# Mutating a minibinder against signal peptidase I

The binder covers a patch of strands and loops on signal peptidase I, where hydrophobic side chains lie among polar and charged ones.

Target sequence: MKNCLKTWTAMLAGAAALFAPTVLETTPLYVWNASDSVPIGLYRLRSADNLFVTELVAVQPPEPLAIFLDLNGYLPAGVPLLKRVLALPGQTVCRSGLTVSVDAIEMGEARDRDGRGRPLPKWQGCRVVGEGEFFVMNWQSVNSLDGRYFGFLPTSAVIGRAFPVWTWED

Starting binder: PKGMKDFNEKMQEIYRKMAAAPPEERKKYLEEMKKELRKFLKENGVSKKKAKKLEKKLEKIYKNNKDMKGKELLKFLEEVNAA

Predicted structure:
């Protein structure tokens, strides 16, 4: 009986410790970036109200996107995307062929196949970013799997602003 | 850095106006961008030497980016925001 009480106490303490961060939402998050679309390394997350274009954000991909990324080996499930904000509500994002533009300013090009020769998702035309959504693109990387292929993301999917703590290319 | 959201929004607004303007009118928008850059760097305590280097980079982008592509401006803004 005495060993059972110690076991239950340890289990309850462990459960409380695992559950507390999810309820409180006060602890800063760190993420490790293993992809080469931004510098590989450790990033600190901070709250991400009032997004602005150029900032780096960590995004929890919505479930359909998360499944697609995991099944194709692009990003394991549960790992956040690290992408830059390129367009916010009221801006117009267009893709014509492989060329992506925002408000009639050319921002870069998509690819039709990934590094393994597999076709990448395609969309065409122009859309205005609506309230509660935004567009991400790591414009310095031709290999980044971002809004060029999967379109807009809900702003509710943002888990934080990402700041480098230690990165490989520094 | 303080004022990053306002700075980035102003720089992109000016750049959109520059891209929409006839080429002969674009220099005034370059001067507006330089003014906003100097203001932002001063408010964030960036040295005069580093500020001059960044201002020259902006001018070089203007001269070399006649097609008014966004990628070069955004790369520059990333560098400035990291300073």

The binder's first helix lies across target F52, V53, D103 and I105. Its fourth helix and the preceding loop meet target T54, R84, E106, M107, W139 and Q140.

Structures and outcomes alike are computed, so every statement about binding is a prediction. Each candidate is compared with the parent sequence, the best design so far. Mutated positions are always the binder's.

## E to K at position 9

What does reversing this first-helix charge do? Predicted binding is about the same. Neither side chain holds a steady target contact, and small contact losses at binder K5 and K75 appear tolerable. The parent sequence stays.

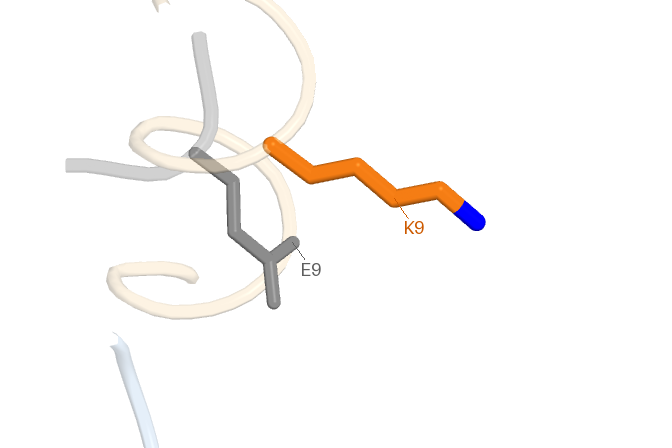
E to K at position 9, with the old side chain gray and the new orange; target residues, blue in close-ups, are too distant to appear. Throughout, dashed lines are the polar contacts of just the one model drawn; only those that persist from model to model count as bonds in the text.

## R to E at position 16, L to F at 77, N to D at 81

How do two acids and an aromatic ring fare together? The modelled interface deteriorates sharply, leaving no reliable pose. In the parent sequence, binder R16 rests against target D103, while L77 and N81 contact target T54. Glutamate might repel D103, but the three effects cannot be separated, and all are dropped.

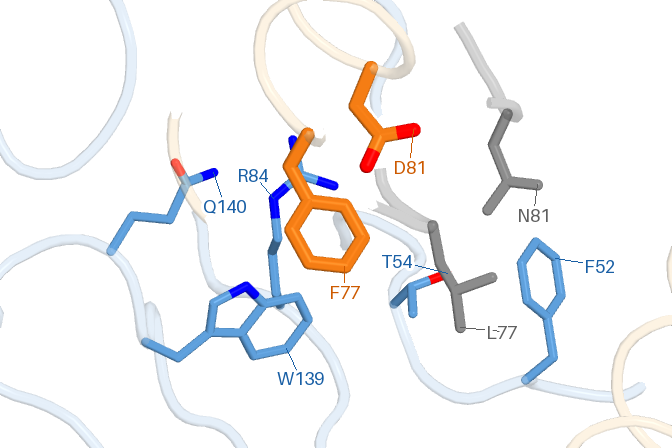
N to D at 81 and L to F at 77, overlaid on the parent pose, with target F52, T54, R84, W139 and Q140.

## M to F at position 68

What happens with a ring in this loop? Predicted binding hardly moves. Both residues only graze target I105. Binder L74 gains contact with target L86, while K69 loses its salt bridge to target E106 and K75 leaves target Q140. Methionine stays.

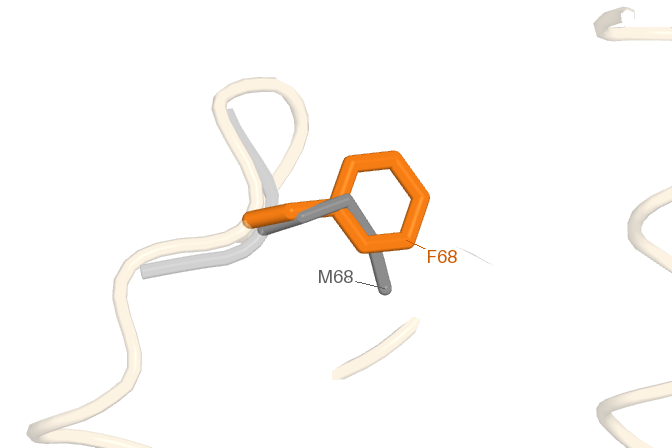
M to F at position 68, with no target residue close enough to draw.

## N to D at position 81

What does this fourth-helix mutation do alone? The candidate is predicted to bind far worse and has no dependable pose. Binder N81 hydrogen-bonds to target T54. Aspartate is similar in shape, so its negative charge, costly to shield from water, is a plausible cause. Asparagine stays.

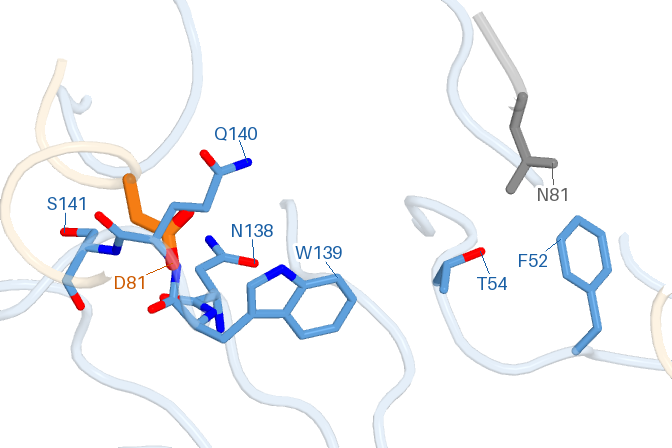
N to D at position 81, overlaid on the parent pose, with target F52, T54, N138, W139, Q140 and S141.

## R to K at position 16

Are two positive side chains interchangeable here? Lysine is predicted to impair binding severely, and the binder's placement becomes uncertain. Arginine, which is retained, lies against target D103. Charge alone seems insufficient: its reach and flat guanidinium group may matter.

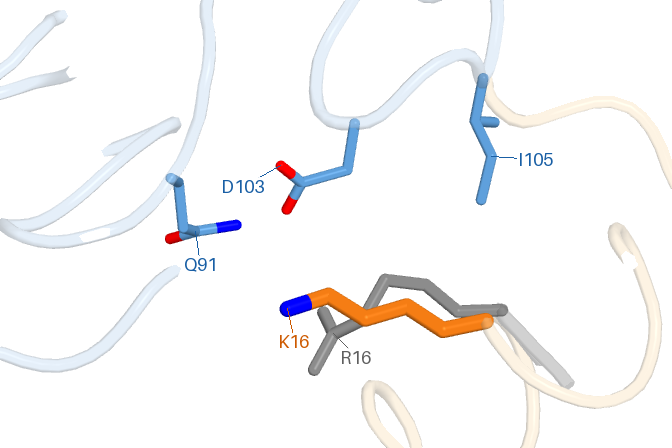
R to K at position 16, overlaid on the parent pose, with target Q91, D103 and I105.

## R to P at position 16, A to R at 19, L to N at 74

What follows from changing both contacting helices? The modelled interface deteriorates greatly, with no trustworthy pose. Proline replaces the arginine beside target D103 and could distort the helix. Arginine adds bulk near target I105, and asparagine removes a hydrophobic partner of target M107 and W139. Any could contribute, and none is kept.

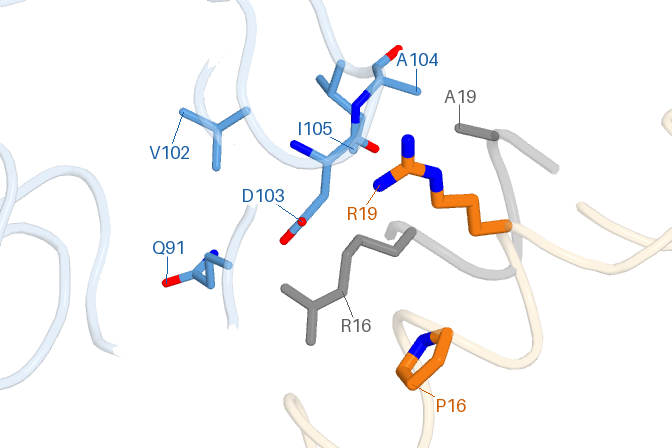
R to P at 16 and A to R at 19, overlaid on the parent pose, with target Q91, V102, D103, A104 and I105.

## M to K at position 4

How does a charge near the binder's N-terminus fare? This candidate is predicted to bind far better and becomes the parent sequence. Lysine lies against target F52, as methionine did, and might add a cation–π attraction. Binder L74 also reaches target L86, but that happened without benefit with F68, so the contacts leave the gain largely unexplained.

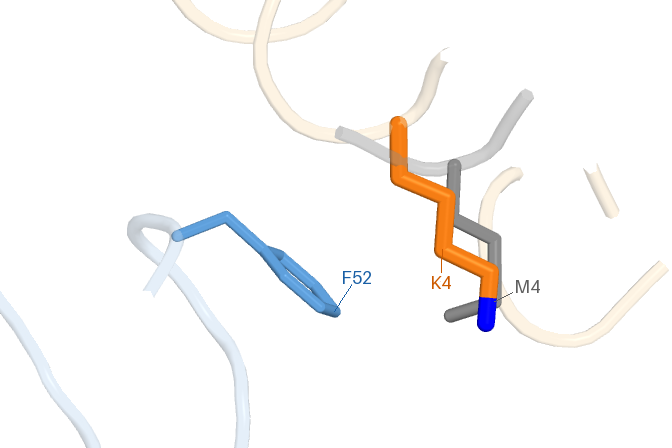
M to K at position 4, with target F52.

## N to Q at position 8

What difference does one extra methylene make? It is predicted to impair binding heavily, and no convincing pose emerges. Binder N8 hydrogen-bonds to the backbone of target V53, and glutamine may be too long for that space. The mutation is dropped.

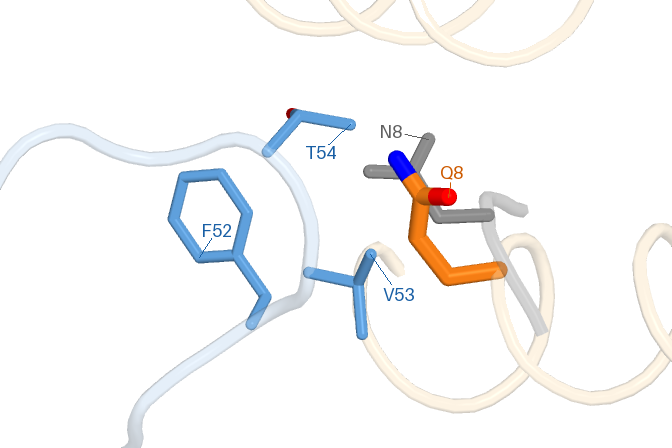
N to Q at position 8, with target F52, V53 and T54.

## L to I at position 74

Does it matter where this side chain branches? The isoleucine candidate is predicted to bind much worse, with its position unresolved. Leucine, which stays, nestles against target L86, M107 and W139. Isoleucine is just as hydrophobic, suggesting that shape matters here.

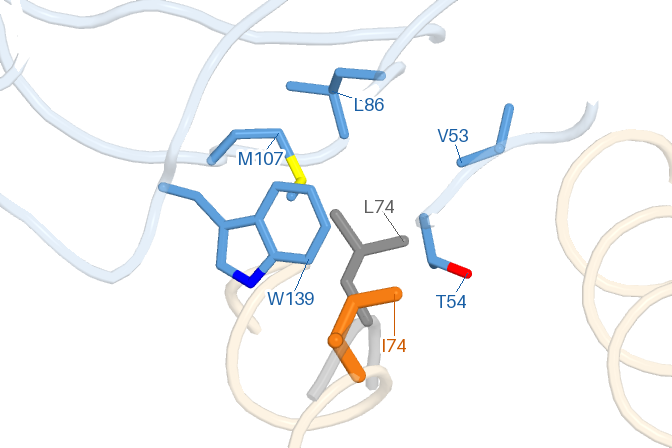
L to I at position 74, with target V53, T54, L86, M107 and W139.

## K to M at position 75

What about removing the charge next door? The modelled interface improves, and methionine joins the parent sequence. Both residues lie against target Q140, so no new contact explains the gain. An uncharged chain may simply settle there more easily.

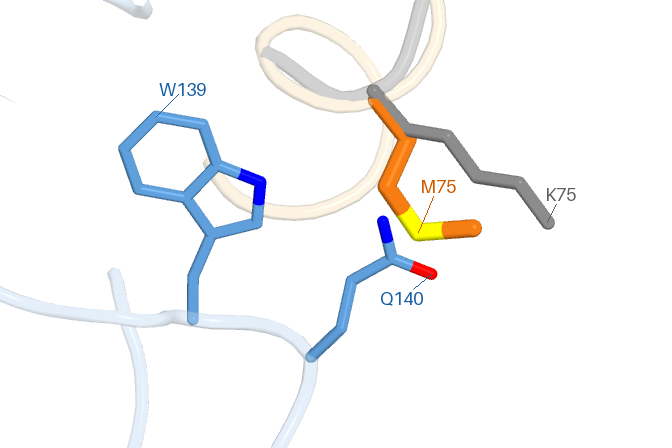
K to M at position 75, with target W139 and Q140.

## K to M at position 4, N to S at 8, M to K at 75

How do two reversions combine with a serine? Predicted binding is far worse, no clear pose remains, and the set is discarded. The reversions undo the gains beside target F52 and Q140. Serine may also be too small to replace N8, which now hydrogen-bonds to both target V53 and T54.

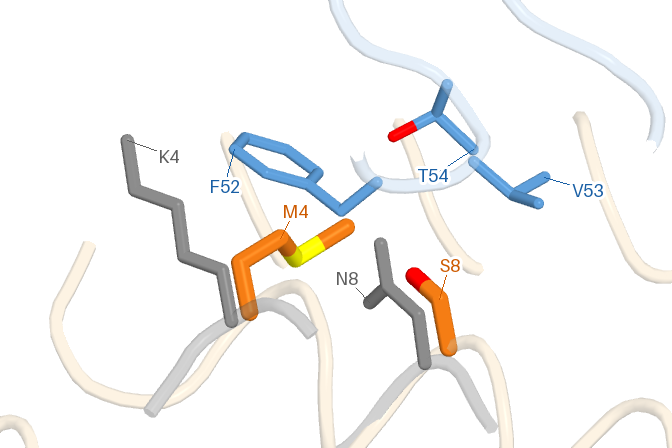
N to S at 8 and K to M at 4, with target F52, V53 and T54.

## D to E at position 6

What does lengthening this first-helix acid do? The modelled interface is essentially unchanged. Neither residue engages the target steadily, and aspartate stays.

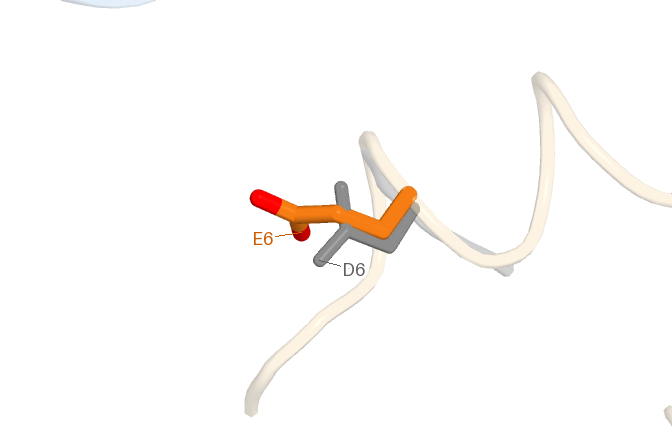
D to E at position 6, with no target residue close enough to draw.

## N to D at position 81, with K4 and M75 present

How does aspartate fare in the current parent sequence? Again it is predicted to bind far worse, without a reliable pose. The earlier gains apparently cannot offset an acid beside target T54, so asparagine remains.

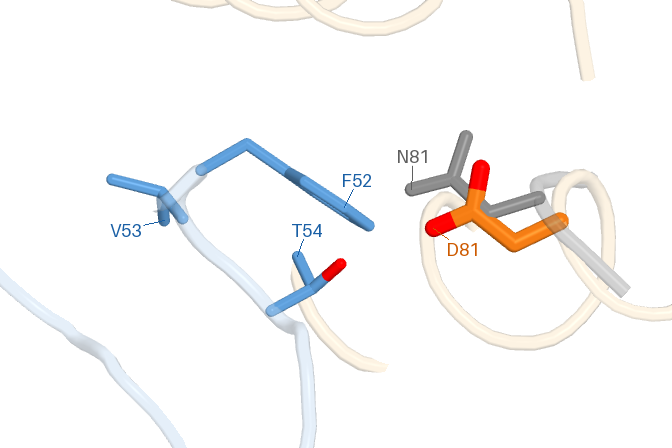
N to D at position 81, overlaid on the parent pose, with target F52, V53 and T54.

## N to V at position 8, K to D at 60, E to P at 72

What comes of mutations in three different helices? Together they are predicted to improve binding, and all enter the parent sequence. Valine, close to asparagine in size, trades hydrogen bonds for hydrophobic contact with target V53. Positions 60 and 72 have no steady target contact before or after, but could affect the fold, so valine cannot take sole credit.

Binder N81 also loses its hydrogen bond to target T54. That suggests the trouble with D81 lies more in its charge than in a missing bond.

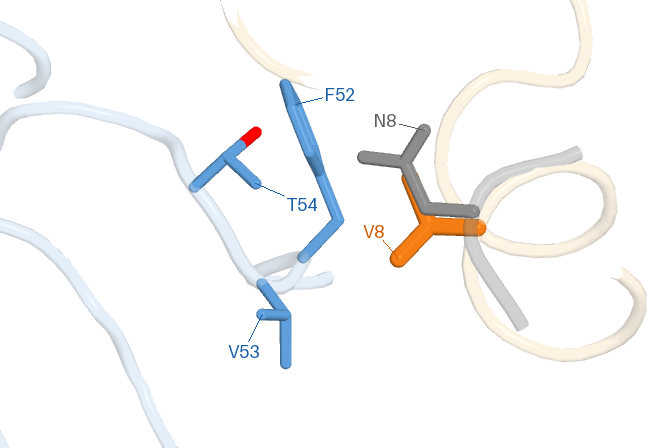
N to V at position 8, with target F52, V53 and T54.

## M to F at position 68, in the new parent sequence

Does the loop respond differently now? Predicted binding again holds level. Either side chain only brushes target I105, and methionine stays.

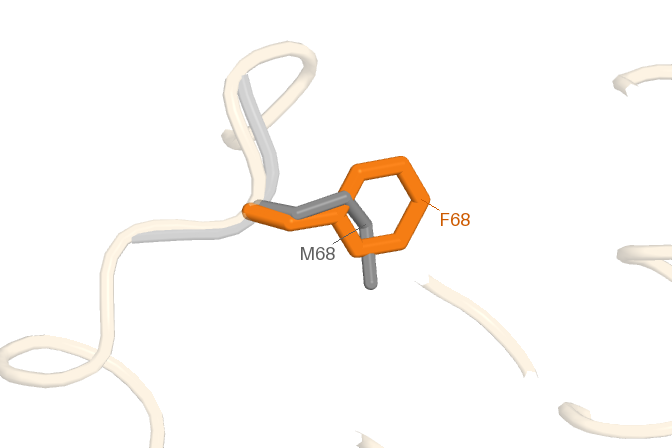
M to F at position 68, with no target residue close enough to draw.

## E to K at position 13

What does this first-helix charge reversal bring? The candidate is predicted to bind about as well as the parent sequence, which stands. Neither residue has a lasting target contact.

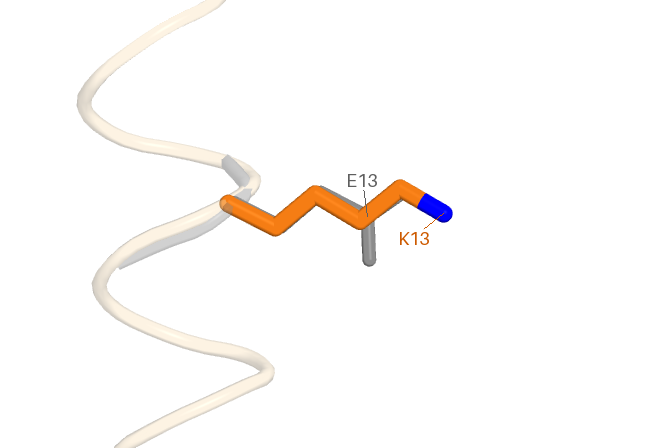
E to K at position 13, with no target residue close enough to draw.

## What the target wants from a binder

The best design carries K4, V8, D60, P72 and M75. It has a confidently modelled interface and is predicted to bind far better than the start.

Final binder: PKGKKDFVEKMQEIYRKMAAAPPEERKKYLEEMKKELRKFLKENGVSKKKAKKLEKKLEDIYKNNKDMKGKPLLMFLEEVNAA

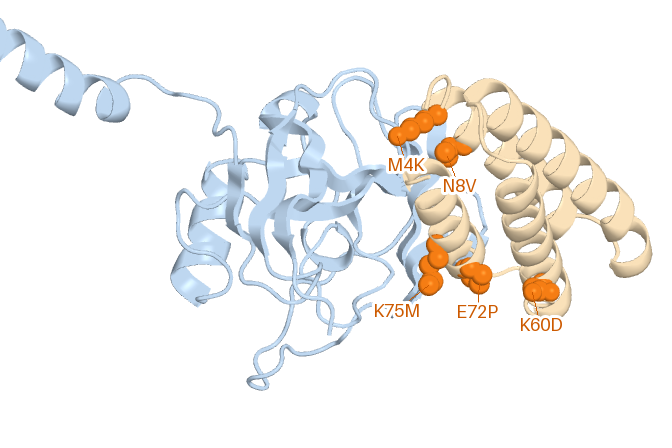
The final complex, with the target pale blue, the binder pale orange and the mutated side chains as orange spheres.

On the first helix, the predictions favor lysine at position 4 against target F52 and arginine at 16, which now forms a salt bridge with target D103. Position 8 seems to want a compact side chain against target V53, with valine favored alongside D60 and P72. On the fourth helix, they favor leucine at 74 against target L86, M107 and W139, uncharged methionine at 75 beside target Q140, and neutral asparagine over aspartate at 81.

Other contacts come from residues never mutated. Binder K5, Q12 and Y15 meet target F52, V53 and I105, respectively. K69 and the G70 backbone engage target E106, K71 touches target W139, and E78 pairs with target R84 while hydrogen-bonding to W139 and Q140.

The mutations tried at 6, 9, 13 and 68 matter little. Within the interface, the predictions warn against even conservative swaps: glutamine at 8, lysine at 16, isoleucine at 74 and aspartate at 81.